Client: An aspartate stands out at this site, a charge wedged between a methionine and a proline. The target is a DUF4437 domain-containing protein from Gammaproteobacteria.

Its sequence: MKKFILLIASIIFSQALHAADDIKSVVLKEEKKQFVTVMDPIQFADVYGDASTKSYGRFGKFPANFETPMHVHSHGYRAIVVKGLMTNPFGDEKNAPVMKPGSFWSVKAGDNHKTACVSDVSCEFFVYSEHSFDFKVVDEK

My starting nanobody: QLQLVESGGGLVQAGGSMRLSCAASRNIFDYAVGWHRQAPGKQRELVAKIVWNYKAYADSVKGRFTISRDNTKNTVYLQMNSLKVEDTAVYYCAAVDLSTEEFYWGQGTQVTVSS

Computed backbone of the complex, before any changes:
């Protein structure tokens, strides 16, 4: 019962955010992830926190062969590639490394970058930050 | 309020081509823009969408329809080739602000494919 298990995990995470070290031990099995579209076509499956207002950790999903525009964030984040092949060029970087599953990247607040799924299959990553998430497109109108 | 105006619909013979236009009242680069259609007695369905450089299509139109945009004209296009009678519908342009999730619809344009 995927919804029921997700609701229990959400309640537990909410209670943990109320107290500094009150994060309960939980397991989220792969088949229990619930991806929702947040910024079409980008999807996220929440694990803990609240990306709109607080610290967070969540799985992100990109369609195959998808690239964001150049953008910045008000707060940095850290990420790990879970599926597919990804790149994260900073500034005008032309030859950003291709990241296979298990690769790590981080973005500092204010750094211009793109994030891309460069494989013919969809990409998935886990992203986390001690601060909330936003998305501001640069150099495009 | 963002306004969307569709144009380019009309009557076309099966196997023919037609291009629809969706003109926006302001820049829509930071919007997800889609073409939806509603045939008589059916639910409205997404046909194609464009988000930045990402394009996606319903299976029923892949290889026949192409979505594109011209940001200098605030316009999104749907090129429809190899038209079938089953493509007969009212076609609607829709836009969703990527930051606010606010949704906007155009008035629709009729496409009629005759056999």
């Amino acid at each position: 019962m995927k919804k029921f298990i997700l609701l229990i995990a959400s309640i537990i995470f909410s209670q943990a955010l109320h107290a500094a070290d009150d994060i309960k031990s939980v397991v989220l099995k792969e088949e229990k992830k619930q991806f929702v579209t947040v910024m079409d076509p980008i999807q996220f499956a929440d694990v803990y926190g609240d990306a709109s207002t607080k610290s967070y950790g969540r799985f992100g999903k990109f369609p195959a062969n998808f690239e964001t525009p150049m953008h910045v964030h008000s707060h940095g984040y850290r990420a790990i590639v879970v599926k597919g092949l990804m790149t994260n060029p900073f500034g005008d970087e032309k030859n950003a490394p291709v990241m296979k599953p298990g690769s790590f990247w981080s973005v500092k607040a204010g750094d211009n970058h793109k994030t891309a799924c460069v494989s013919d299959v969809s990409c998935e990553f886990f992203v986390y930050s001690e601060h909330s998430f936003d998305f501001k497109v640069v150099d495009e109108k | 309020q963002l306004q969307l105006v569709e144009s380019g619909g009309g009557l076309v013979q099966a196997g023919g081509s037609m291009r629809l236009s969706c003109a926006a009242s302001r820049n829509i680069f930071d919007y997800a823009v889609g073409w939806h259609r509603q045939a008589p007695g059916k639910q409205r369905e997404l046909v194609a969408k464009i988000v930045w450089n990402y394009k996606a299509y319903a299976d029923s139109v892949k290889g026949r329809f192409t979505i594109s945009r011209d940001n200098t004209k605030n316009t999104v296009y749907l090129q429809m080739n190899s038209l079938k009678v089953e493509d007969t519908a009212v076609y609607y342009c829709a836009a969703v602000d990527l930051s606010t999730e606010e949704f906007y619809w155009g008035q629709g344009t009729q496409v009629t494919v005759s056999s």

Consultant: That is the target's D40, numbering sequentially along each chain rather than by an antibody scheme. Every structure and binding effect we discuss is predicted by computation, not measured.

Client: Take V to L at position 51, in CDR2, where valine rests against target D40 and P41. Is this candidate a weaker or stronger partner?

Consultant: Weaker, the prediction suggests. No reliable pose emerges; leucine may be too long for the space.

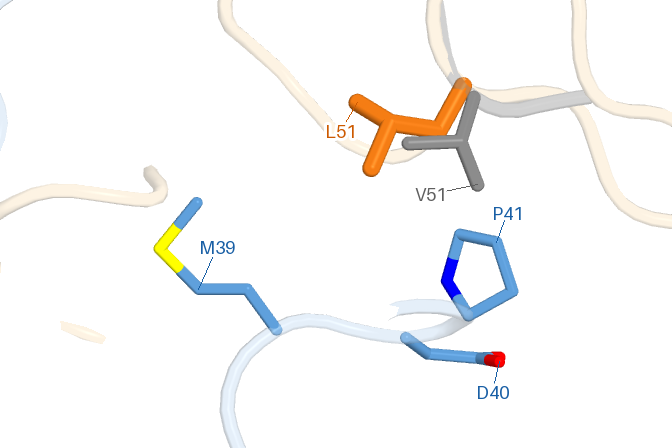
V to L at position 51 beside M39, D40 and P41, with the old side chain gray, the new orange and target residues blue. Dashes in these pictures mark polar contacts in a single prediction; some don't hold up in repeat predictions, and the text doesn't count them.

Client: In CDR2, Y54 lies against target P41, P63 and F66. How does Y to L at position 54 change binding?

Consultant: It erodes predicted binding. The placement is uncertain, but prolines and phenylalanine often favor an aromatic neighbor.

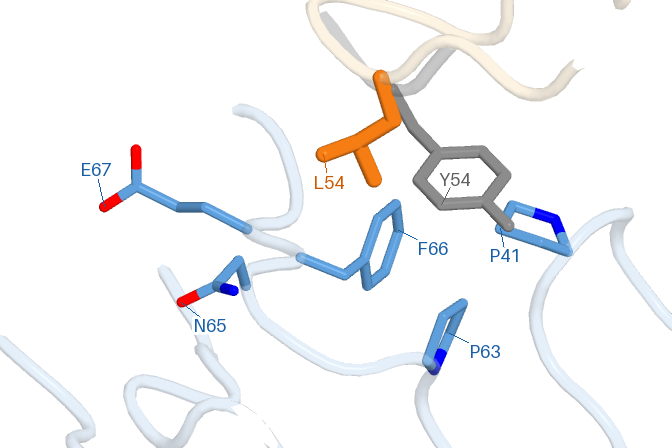
Y to L at position 54, overlaid on the earlier pose, near target P41, P63 and F66.

Client: The same loop's W52 touches target M39, F66, T68, P69 and F135. Would W to F at position 52 bind less well than the start?

Consultant: Yes, less well in the prediction, with no dependable pose. The smaller ring probably covers less of this largely nonpolar patch.

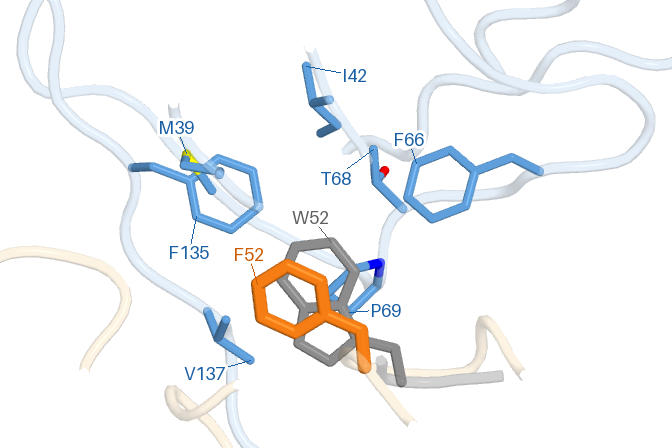
W to F at position 52 among target M39, F66, P69 and F135.

Client: Does W to L at position 52, facing that patch, make a weaker or stronger partner?

Consultant: Weaker, as modelled. Its contacts are unresolved, but hydrophobicity alone seems insufficient.

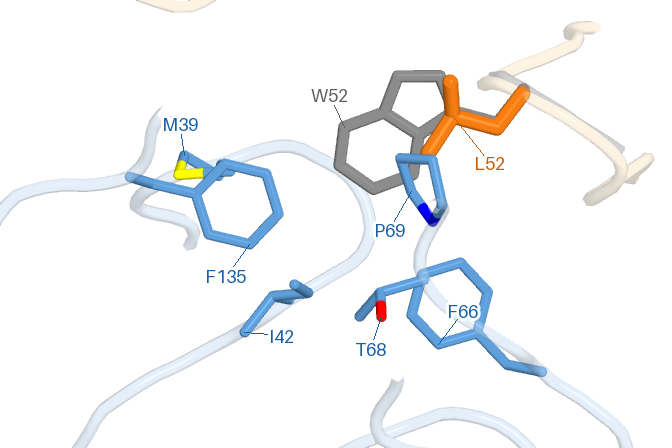
W to L at position 52, overlaid on the earlier pose, near target M39, F66 and F135.

Client: And what does W to T at position 52 do there?

Consultant: It lowers expected affinity and leaves the pose in doubt. Small, polar threonine presumably sacrifices most of the packing.

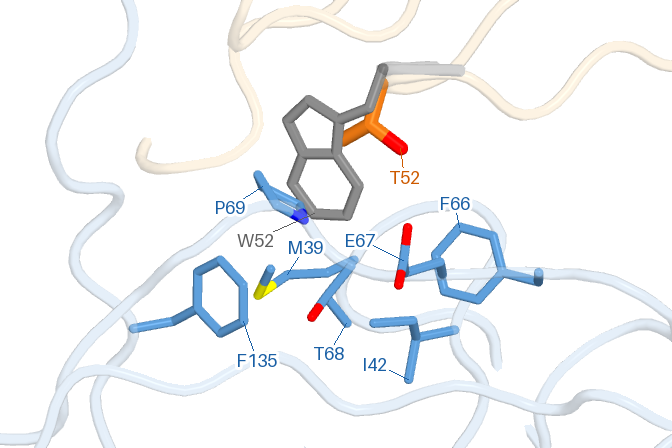
W to T at position 52, overlaid on the earlier pose, near target M39, F66 and F135.

Client: K49 in CDR2 presses against target D40 and forms a salt bridge with it. Would K to H at position 49 bind less well?

Consultant: Yes, that is the prediction. No clear pose results, but histidine, shorter and mostly neutral, is unlikely to keep the bridge.

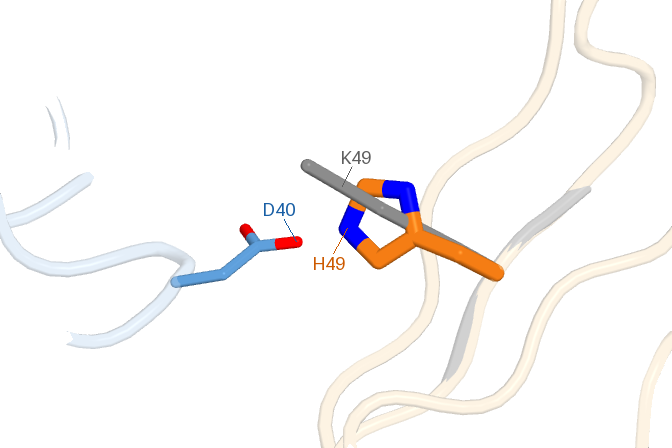
K to H at position 49, overlaid on the earlier pose, beside target D40.

Client: N27 in CDR1 only grazes target K141. Is N to E at position 27 weaker or stronger?

Consultant: Computed to be weaker, with no settled placement. So faint a contact doesn't explain it, especially as glutamate might have suited lysine.

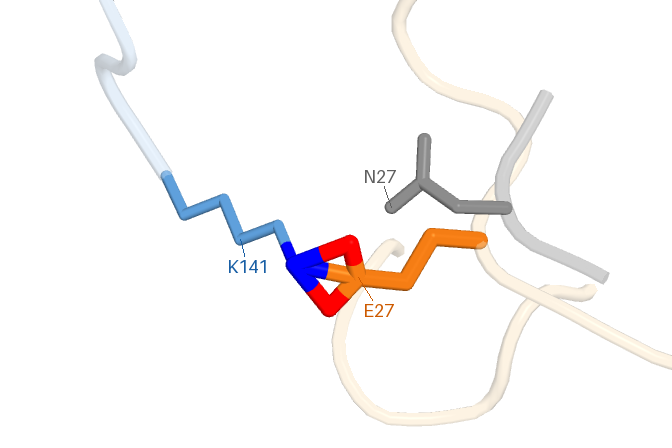
N to E at position 27 near target K141.

Client: In CDR3, L98 leans on target M39 and D40. How does L to I at position 98 affect binding?

Consultant: Predicted binding stays about level, so the start remains the best design so far. Isoleucine keeps the M39 contact, while both it and the binder's K49 lose their packing against D40, which may therefore matter little.

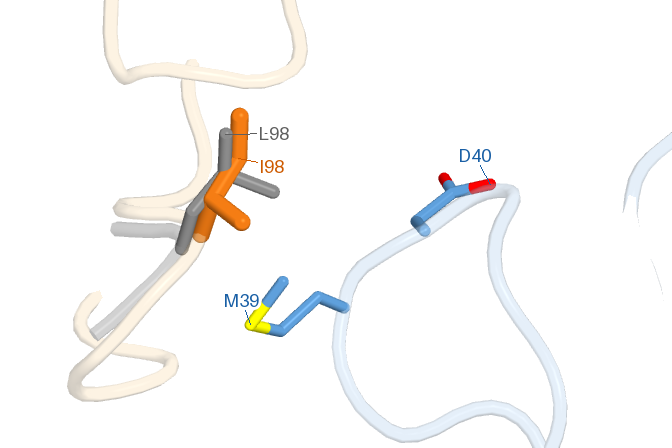
L to I at position 98 beside target M39 and D40.

Client: F29 in CDR1 brushes target P69, V137 and E140. Would F to S at position 29 bind less well?

Consultant: Yes, by prediction, and the pose is unreliable. Those light contacts explain little; perhaps nonpolar bulk supports the loop.

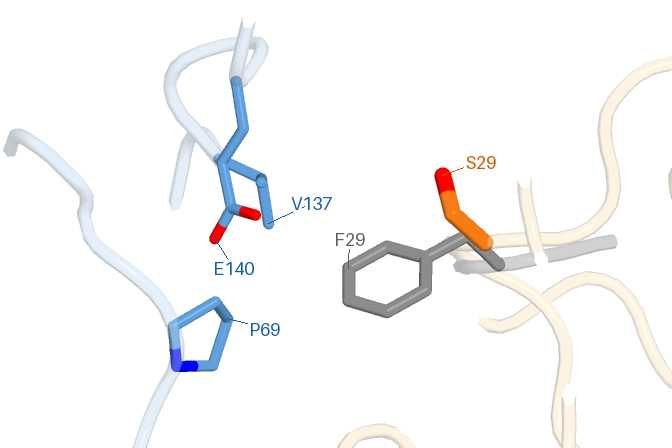
F to S at position 29 near target P69, V137 and E140.

Client: Back at the valine against target D40 and P41, is V to I at position 51 weaker or stronger?

Consultant: Weaker in the modelling, without a trustworthy pose. Like leucine, isoleucine adds a carbon, suggesting a tight space.

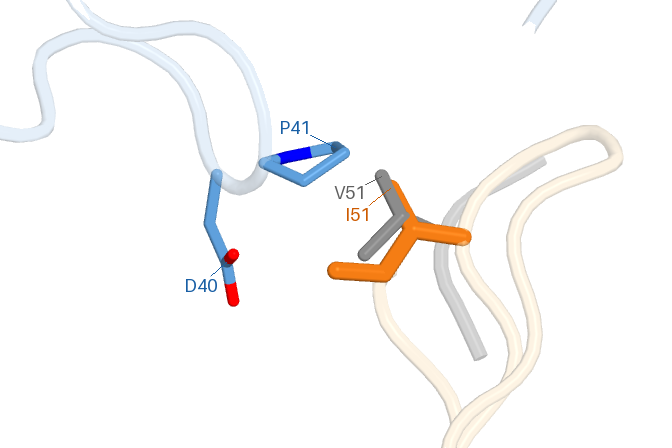
V to I at position 51 beside target D40 and P41.

Client: What about Y to V at position 54, replacing the ring against target P41, P63 and F66?

Consultant: It reduces computed binding. The arrangement is unclear, but valine and leucine both lack the flat face this surface seems to prefer.

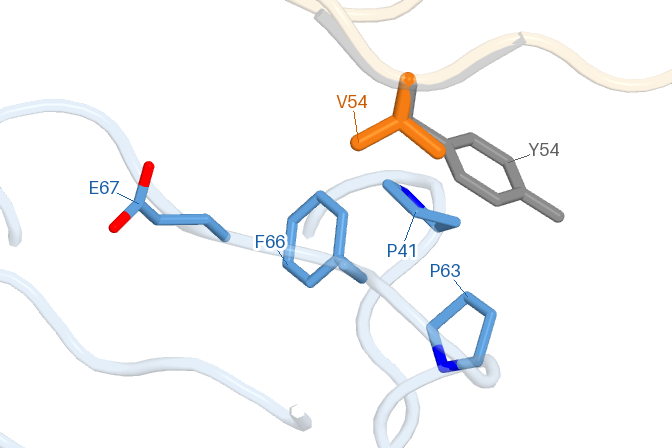
Y to V at position 54, overlaid on the earlier pose, near target P41, P63 and F66.

Client: Would F to D at position 29, where the ring skims target P69, V137 and E140, bind less well?

Consultant: Yes, it is expected to, and it cannot be placed reliably. Like serine, aspartate removes nonpolar bulk, and it may also repel E140.

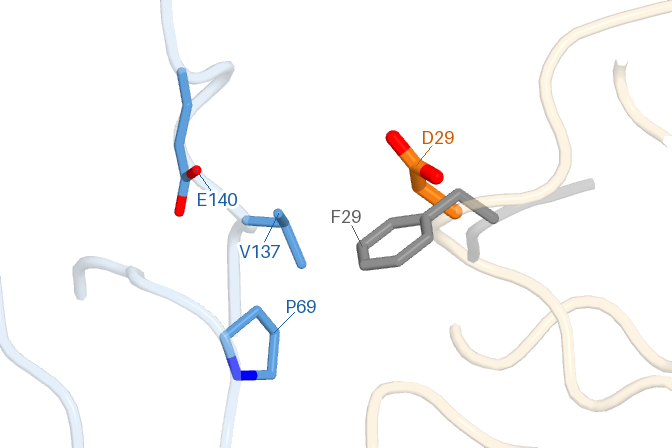
F to D at position 29 near target P69, V137 and E140.

Client: E101 in CDR3 hardly reaches target V38. Does E to K at position 101 give a weaker or stronger partner?

Consultant: Stronger, by prediction, making this the best design so far. Lysine donates a hydrogen bond to V38's backbone, which charged glutamate cannot do. That probably explains the gain, even though the binder's K49 loses its packing against target D40.

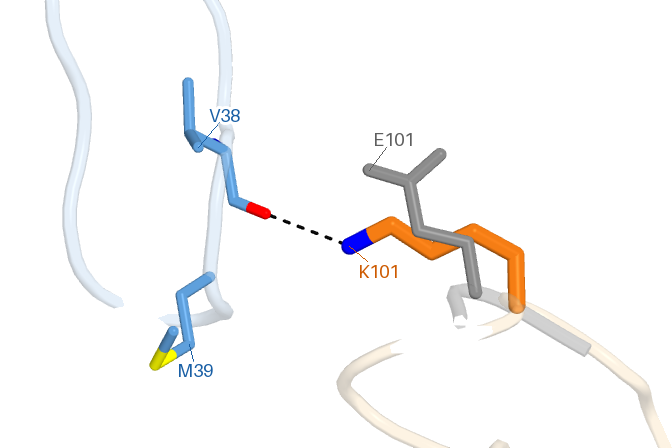
E to K at position 101 beside target V38 and M39.

Client: With K101 carried forward, the binder's W52 contacts target M39, F66, P69 and F135. How does W to Y at position 52 change binding?

Consultant: It erodes modelled binding severely, leaving no credible pose. Tyrosine probably spans too little of the patch and may bury its hydroxyl unpaired.

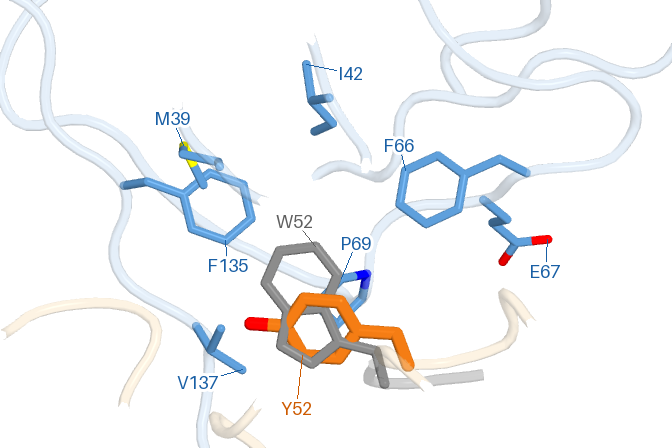
W to Y at position 52 among target M39, F66, P69 and F135.

Client: Against those same residues, would W to F at position 52 bind less well than the best design so far, now that it carries K101?

Consultant: Yes, far less well as computed, again without a firm placement. The lysine apparently cannot compensate for losing tryptophan's double ring.

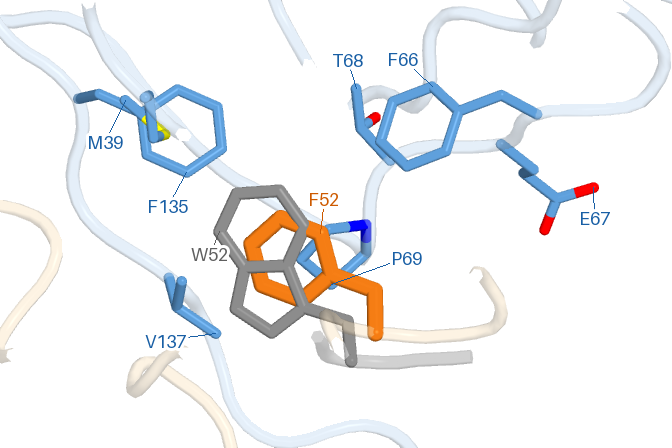
W to F at position 52 near target M39, F66, P69 and F135.

Client: In the best design so far, F29 sits against target P69. Is F to I at position 29 weaker or stronger?

Consultant: Stronger, the prediction says, so the substitution is kept alongside K101. Isoleucine meets target V137 instead. Given the serine and aspartate results, the position seems to want a hydrophobic side chain, though not necessarily a ring.

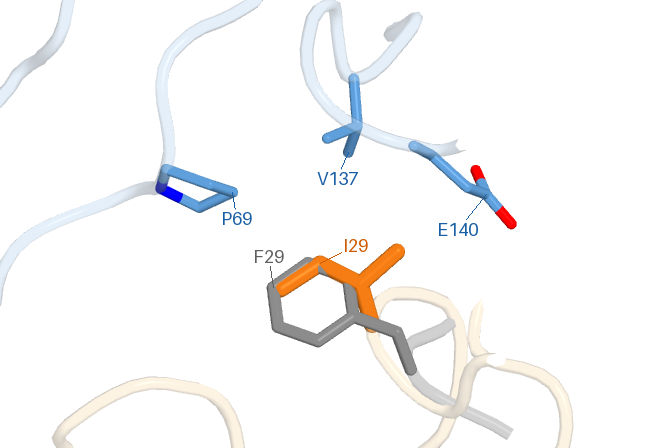
F to I at position 29 near target P69, V137 and E140.

Client: Next door in CDR1, D30 just brushes target V137. Would adding D to L at position 30 make that candidate bind less well?

Consultant: No, it is predicted to bind better, and the substitution stays. Leucine nestles against target F135 and V137, and the binder's W52 gains contact with target I42. A nonpolar side chain likely suits this surface better than a charge that is costly to bury.

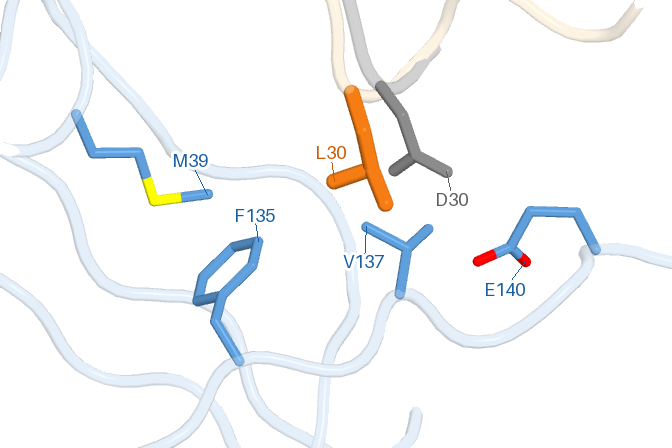
D to L at position 30 beside target F135 and V137.

Client: Which candidate is best overall?

Consultant: The one combining E to K at position 101, F to I at position 29 and D to L at position 30. It is predicted to bind far better than the start, with a confidently modelled interface.

Its sequence: QLQLVESGGGLVQAGGSMRLSCAASRNIILYAVGWHRQAPGKQRELVAKIVWNYKAYADSVKGRFTISRDNTKNTVYLQMNSLKVEDTAVYYCAAVDLSTKEFYWGQGTQVTVSS

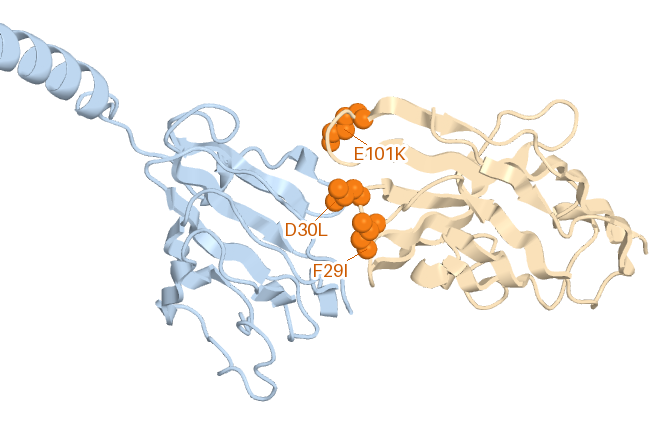
The final complex, with the target pale blue, the binder pale orange and side chains differing from the start as orange spheres.

Client: So what does this target want from a binder?

Consultant: The predictions favor an interface built on CDR2. Broad W52 covers the target patch around M39, F66 and F135, aromatic Y54 meets target P41, P63 and F66, and compact V51 fits against target D40 and P41. The binder's K49 supplies the positive charge for D40, while its N53, untested here, hydrogen-bonds to the target backbone at N65 and E67.

Around that core, they favor hydrophobic side chains at binder positions 29 and 30 toward target V137, leucine or isoleucine at 98 against target M39, and lysine at 101 to reach the backbone of target V38. In the binder, they argue against shrinking W52, enlarging V51, making Y54 aliphatic, or placing histidine at 49, glutamate at 27 or small polar residues at 29.